Engineer: The target is a leucine-rich repeat protein from Ruminococcus bicirculans: MNSIFLYVEKNGEITITGLKEGVSDTSIVIPETIDGMPVVEIGPKAFEFSTITDIKIGKNIKKIGEKAFYMCNKLRSVTWSHKCDVIPVGCFFG

The starting nanobody, numbered sequentially along its chain, is: QVQLQESGGGLVQPGGSLRLSCAASGTIVSRSDMGWYRQAPGKERELVASIFRNDLLLYAESVEGRFTISRDNVKNTLYLQMNSLKPEDTAMYYCRDYTDKSWGQGTQVTVSS

Structure prediction before any mutation:
């Protein structure tokens, strides 16, 4: 169970929309699935103003929304899962 | 015009280390979003690591913990420190400036006993 994430389901796929209120974790892992459905998107502004320092992006992520990491002033590392053959969001985080 | 020149590749045994360099001209490395890609024979070019102008680092999972991207403002050079090399890391490695969409010419890394 992925108790720290806010998310929505769209057509059997999961979009992460943020972290739950009060989450203090700074190193987070985006899961491959939630409720048996693939996590395929980090939504627009999902981690805006977050205090996270490290994030691992799961293998099923195909899209990272606009400003997903905006003003993440402590973020220093993103680990992209294997098979990073096509990134459906623009060329850069930020 | 942006020009990128990779160097530092070579033949190395598994478990070994190499440091790749990407000398840049026509752009300021510390103000650019840049990264390293690699392409093994018969495979698609894949992202290895990125460093963004806000110092955010991105790594492919396959190299995380083993490779370190960095830059040197004085030398205007991007680096990739590669430790604990595996045969799967064998590829042509390319430097890229994401803003100008420029590529370097590549440097070969071969990990073989």
């Amino acid at each position: 169970m992925n108790s720290i994430f806010l998310y929505v389901e769209k057509n059997g796929e999961i979009t992460i929309t943020g972290l739950k209120e009060g989450v203090s974790d700074t190193s987070i892992v985006i899961p491959e699935t939630i409720d048996g459905m693939p996590v395929v998107e980090i939504g627009p502004k999902a981690f805006e103003f977050s205090t996270i320092t490290d994030i691992k992006i799961g293998k099923n992520i195909k899209k990272i929304g606009e400003k997903a990491f905006y003003m993440c002033n402590k973020l220093r590392s993103v680990t992209w899962s294997h098979k990073c053959d096509v990134i459906p969001v623009g060329c850069f985080f930020g | 015009q942006v020009q990128l020149q990779e160097s530092g590749g070579g033949l190395v045994q598994p478990g070994g280390s190499l440091r790749l360099s990407c000398a840049a001209s026509g752009t300021i490395v510390s103000r650019s979003d840049m990264g390293w890609y690699r392409q093994a024979p018969g495979k698609e070019r894949e992202l290895v690591a990125s460093i963004f102008r806000n110092d955010l680092l991105l790594y492919a999972e396959s190299v995380e913990g083993r490779f370190t991207i960095s830059r040197d403002n004085v030398k205007n050079t991007l680096y990739l420190q590669m430790n604990s090399l595996k045969p799967e890391d064998t590829a042509m490695y390319y430097c890229r400036d994401y803003t100008d969409k420029s590529w370097g010419q590549g440097t070969q890394v071969t990990v073989s006993s």

Analyst: All the structures and binding effects here are computed predictions, untested by experiment.

Engineer: The first step is Y59T, in CDR2. The binder's Tyr59 makes backbone hydrogen bonds with the target's Val78 and Trp80. Would the edit disrupt binding?

Analyst: No, it is predicted to enhance binding, and Y59T becomes the running best. Thr59 keeps those bonds, while the binder's Ala60 gains contact with target Trp80, and its Asp33 and Tyr98 with target Phe93. Threonine suits an extended backbone, so it may help this segment settle against the target's strand.

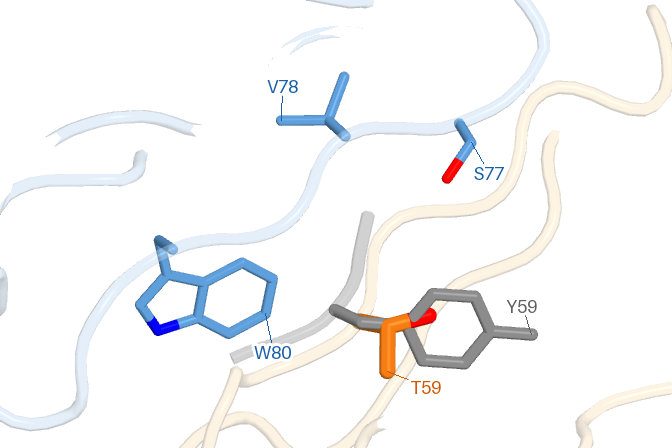
Y59T beside target Ser77, Val78 and Trp80, with the old side chain gray, the new one orange and target residues blue. These views use one predicted model apiece and draw its polar contacts as dashes; the description keeps to bonds found in a majority of the models.

Engineer: Next is F52Y+N54D+L58F+Y98W. On the target, binder Phe52 touches Val89, Phe92 and Phe93; binder Asn54 grazes Gly94; binder Leu58 meets Val78, Trp80, Val89 and Phe92; and binder Tyr98 meets Val89 and Phe93. Which way does binding move?

Analyst: Sharply downward in the prediction, so the edits are dropped. No reliable bound arrangement emerges. Three side chains grow and may crowd the hydrophobic patch, but no single edit can be blamed.

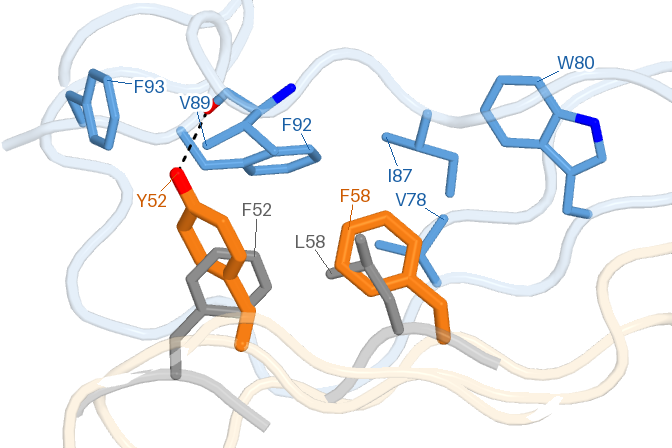
L58F and F52Y with target Val78, Trp80, Ile87, Val89, Phe92 and Phe93.

Engineer: Binder Leu58 lies against Val78 and Trp80 of the target's strand and Val89 and Phe92 of its helix. What happens if we go with L58I?

Analyst: Predicted binding is roughly unchanged, so leucine stays. Ile58 trades target Val89 for Ile87, and the binder shifts. Its Leu47 and Tyr98 also reach Ile87, but the contacts gained with Y59T disappear. The gains and losses may cancel.

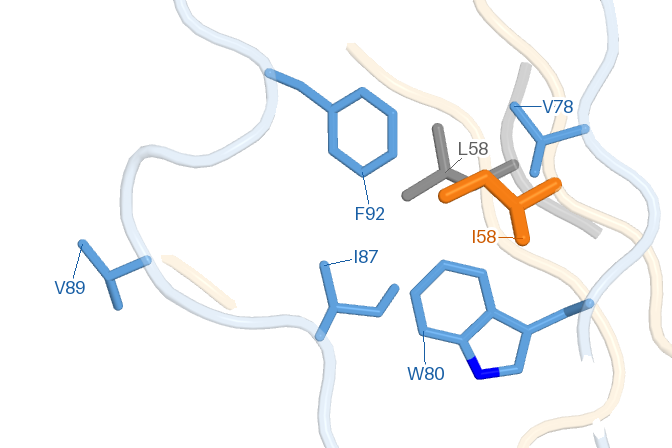
L58I with target Val78, Trp80, Ile87, Val89 and Phe92.

Engineer: Binder Phe52 rests on the target's Val89, Phe92 and Phe93. Does F52L outperform the running best?

Analyst: No, they are predicted to perform alike, and the edit is set aside. Leu52 loses target Val89 but holds both phenylalanines, suggesting that a hydrophobic side chain can serve here without a ring.

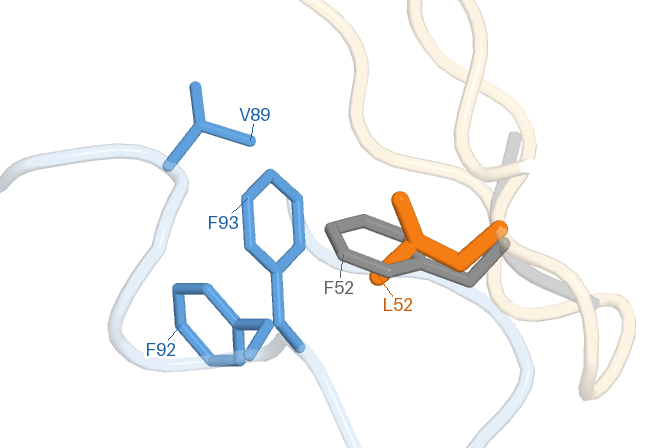
F52L with target Val89, Phe92 and Phe93.

Engineer: Consider T59F, where binder Thr59 pairs its backbone with target Val78 and Trp80. Does it raise, lower or preserve binding?

Analyst: It lowers predicted binding, so threonine stays. The variant has no dependable placement to read contacts from. Since tyrosine also trails threonine, an aromatic ring may fit poorly beside this strand pairing.

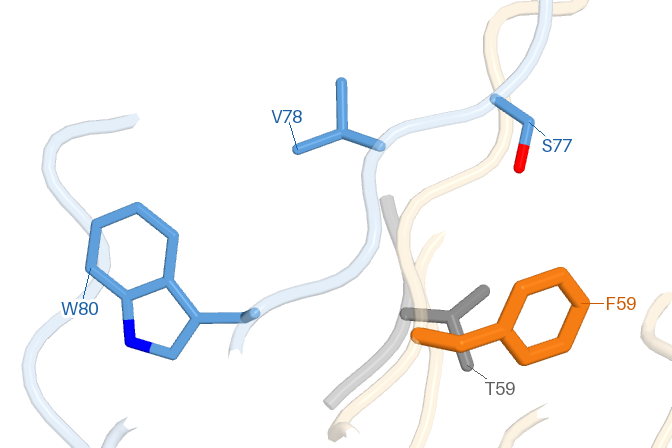
T59F with target Ser77, Val78 and Trp80.

Engineer: In the binder's CDR3, Tyr98 touches target Val89 and Phe93. Is Y98N harmful or helpful to the complex?

Analyst: Neither; it is modelled as roughly neutral and is not kept. Asn98 makes no consistent contact, and binder Asp33, Phe52 and Ala60 lose touch with target Phe93, Phe92 and Trp80, respectively. Those contacts apparently contribute little on balance.

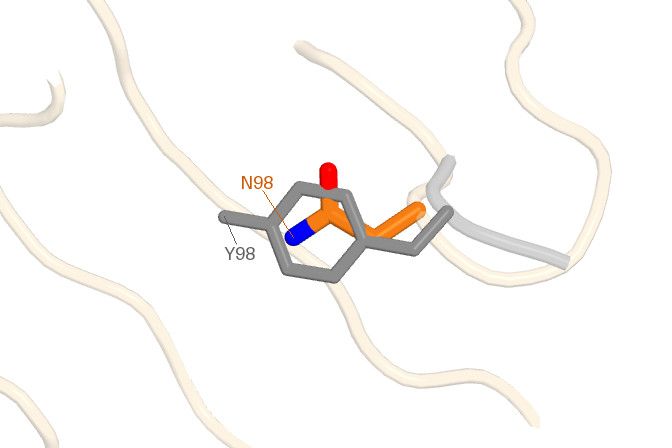
Y98N, with the old binder laid onto the new pose and no target residue close enough to draw.

Engineer: Binder Leu56 sits against target Leu75, Arg76 and Phe92. Would L56Y disrupt binding?

Analyst: Yes, predicted binding is severely disrupted, and the running best stands. The binder cannot be placed with confidence. Tyrosine's long, rigid side chain is probably too much for the space between the target's loop and helix.

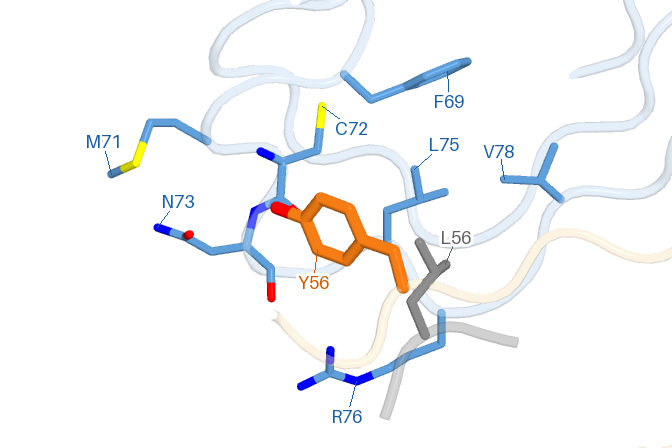
L56Y with nearby target residues, including Phe69, Leu75, Arg76 and Val78.

Engineer: Now take S50V+L56V+L57Q+T59M. Binder Ser50 grazes target Val89, and binder Leu56 meets target Leu75, Arg76 and Phe92. The binder's Leu57 and Thr59 pair with the target backbone at Arg76, Val78 and Trp80. In which direction does binding change?

Analyst: No directional change is predicted, so the set is left behind. Val50 brushes target Ile87, Val56 keeps only target Leu75, and some packing on target Phe93 and Trp80 is lost. Gln57 and Met59 retain the hydrogen bonds, plausibly because backbone pairing allows some variety in side chains.

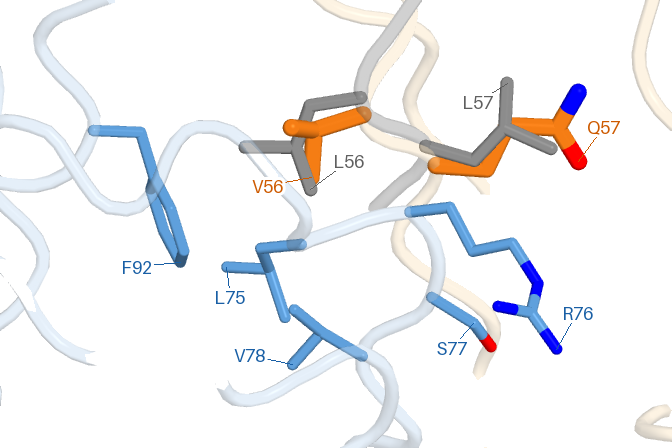
L56V and L57Q with target Leu75, Arg76, Ser77, Val78 and Phe92.

Engineer: What happens with L56Y+L58D+T59Y+Y98W? Binder Leu56 and Leu58 cover the target patch that includes Leu75, Trp80 and Phe92, binder Thr59 pairs with the strand, and binder Tyr98 touches the helix.

Analyst: Modelled binding gets much weaker, with no trustworthy arrangement, and nothing is kept. L56Y is damaging alone and could be enough to explain it. Burying a charged aspartate among hydrophobic residues is probably costly too, though this step does not isolate that.

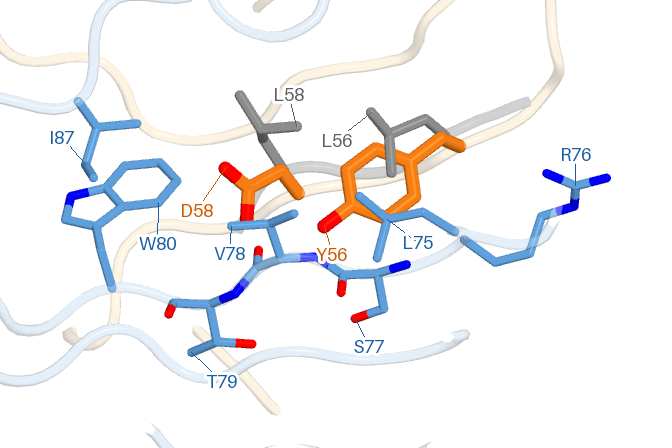
L56Y and L58D, with the variant laid onto the earlier design's pose, beside target Leu75 through Trp80 and Ile87.

Engineer: Binder Leu58 nestles among target Val78, Trp80, Val89 and Phe92. Does L58Y alone outperform the running best?

Analyst: No, it is predicted to underperform by a wide margin and is discarded. Its position on the target is uncertain. Since isoleucine is tolerated, this site seems to prefer a compact aliphatic group to a large ring with a polar tip.

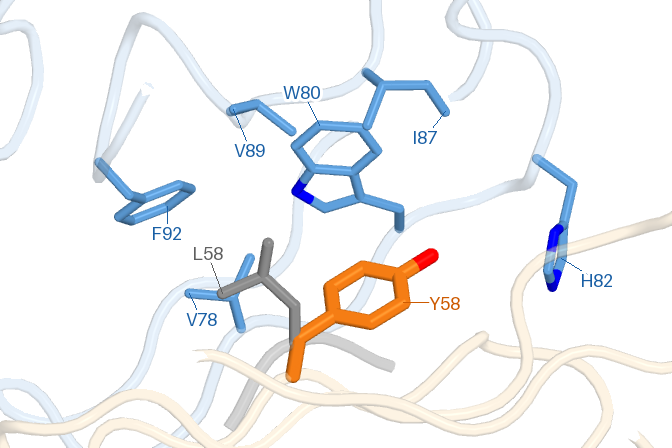
L58Y with target Val78, Trp80, His82, Ile87, Val89 and Phe92.

Engineer: Consider S50K, where binder Ser50 only skims target Val89. Does that raise, lower or preserve binding?

Analyst: It preserves predicted binding and is not adopted. Lys50 finds no steady partner. Binder Glu61 gains contact with target Lys59, while some packing on target Phe93 and Trp80 goes. The flexible lysine may simply bend away.

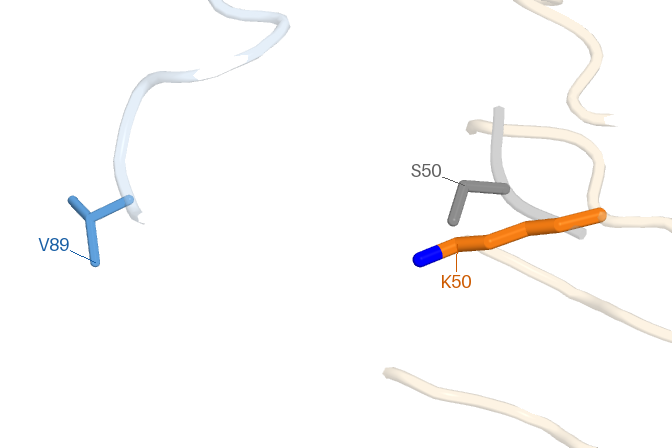
S50K with target Val89.

Engineer: S50V replaces the same binder serine at the edge of target Val89. Is it harmful or helpful?

Analyst: Roughly neutral by the prediction, so serine remains. Val50 makes fuller contact with target Val89, but that added packing seems to bring no net benefit.

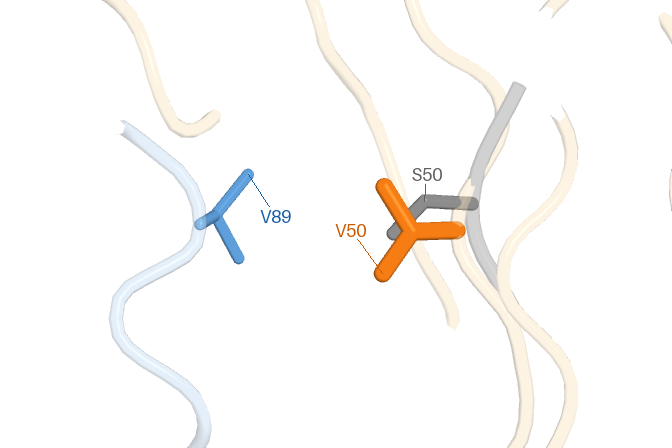
S50V with target Val89.

Engineer: The next step is F52L+L56V+L58I+Y98E. Binder Phe52 and Tyr98 share target Val89 and Phe93. Binder Leu56 bridges target Leu75, Arg76 and Phe92, and binder Leu58 spans strand and helix. Would this disrupt binding?

Analyst: No, predicted binding is greatly enhanced, and all four edits join Y59T in the running best. The binder shifts. Its Leu52 touches target Phe92 and Phe93, its Val56 target Leu75, and its Ile58 target Val78, Trp80, Ile87 and Phe92. Binder Glu98 and Leu47 also meet Ile87, and binder Arg53 and Asn54 reach Phe93, though binder Ala60 leaves Trp80.

F52L and L58I are each neutral alone, and the other two are not isolated, so none takes the credit. Together, the more compact side chains may allow a closer fit.

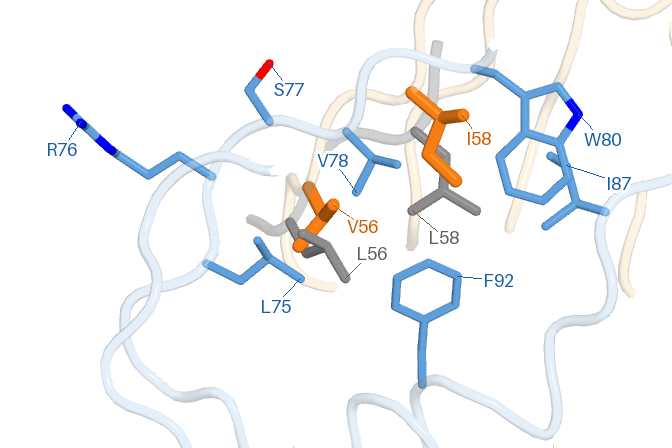
L58I and L56V with target residues including Leu75, Val78, Trp80, Ile87 and Phe92.

Engineer: Binder Ser50 now lightly brushes target Ile87. For S50G, what is the direction of any change?

Analyst: Upward: predicted binding improves, and S50G is carried forward. Gly50 still only brushes target Ile87, so the contacts do not explain the gain. Glycine might give the backbone or its neighbours room to adjust.

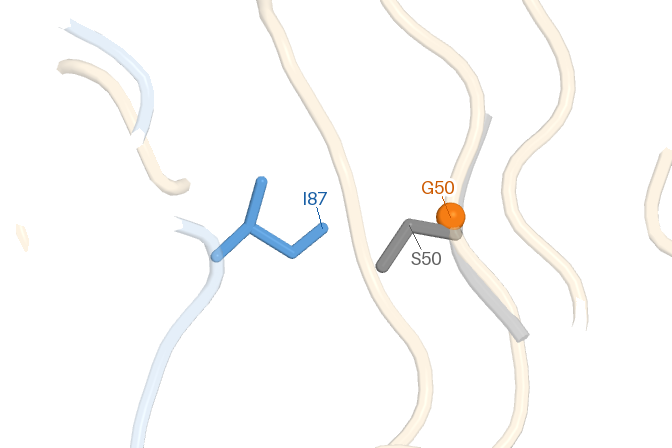
S50G with target Ile87.

Engineer: Binder Val56 touches target Leu75. What happens if we go with V56I?

Analyst: Very little in predicted binding, so valine stays. The longer Ile56 reaches target Phe92 as well as Leu75, but that extra contact appears dispensable.

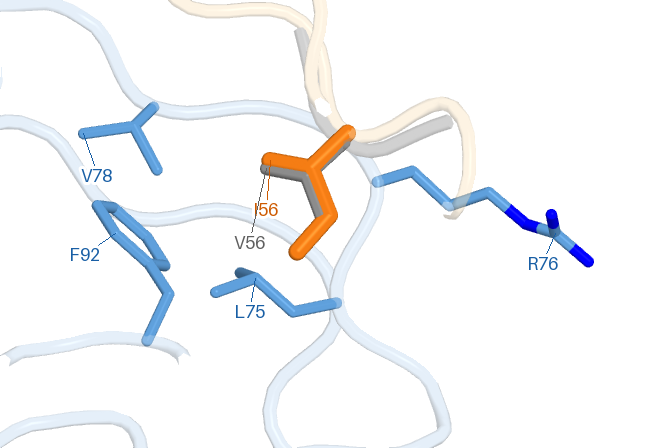
V56I with target Leu75, Arg76, Val78 and Phe92.

Engineer: Take L52F+R53S+T59Y+E98N. Binder Leu52 touches target Phe92 and shares Phe93 with binder Arg53. Binder Thr59 pairs with the strand, and binder Glu98 meets target Ile87. Does the variant outperform the running best?

Analyst: No, it is predicted to fall far short, with no convincing bound arrangement, and it is dropped. Returning a ring to position 59 fits the earlier losses there, but the other edits could contribute too.

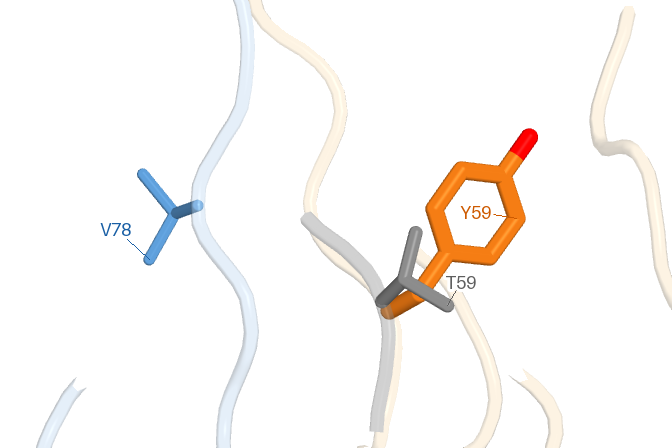
T59Y with target Val78.

Engineer: Which design is best overall?

Analyst: The one carrying S50G+F52L+L56V+L58I+Y59T+Y98E. It is predicted to bind far better than the start, with moderate confidence in the modelled interface. Its sequence is: QVQLQESGGGLVQPGGSLRLSCAASGTIVSRSDMGWYRQAPGKERELVAGILRNDVLITAESVEGRFTISRDNVKNTLYLQMNSLKPEDTAMYYCRDETDKSWGQGTQVTVSS

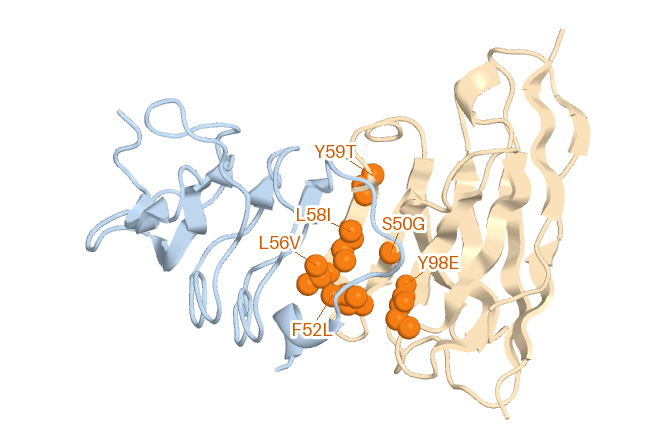
The whole final complex, with the target pale blue, the binder pale orange and side chains that differ from the start as orange spheres.

Engineer: What does this target want from a binder?

Analyst: The predictions favor backbone pairing flanked by compact hydrophobic side chains. Binder positions 57 and 59 bond to the target backbone at Arg76, Val78 and Trp80, with threonine preferred over aromatics at 59. Alongside, the binder's Val56 covers target Leu75, its Ile58 sits among target Trp80, Ile87 and Phe92, and its Leu52 meets target Phe92 and Phe93. Those three are favored as a set with Glu98, and in that setting glycine beats serine at 50.

Around this core, binder Glu61 forms a salt bridge with target Lys56, binder Glu64 hydrogen-bonds to target Thr79, and binder Tyr37 to the backbone of target Ile87, though no edit tests their importance.

The predictions argue against tyrosine at binder positions 56 and 58, against tyrosine or phenylalanine at 59 and, less certainly, against a charge at 58. They do not reward every added contact, and edits that are neutral alone can still belong to a much better combination.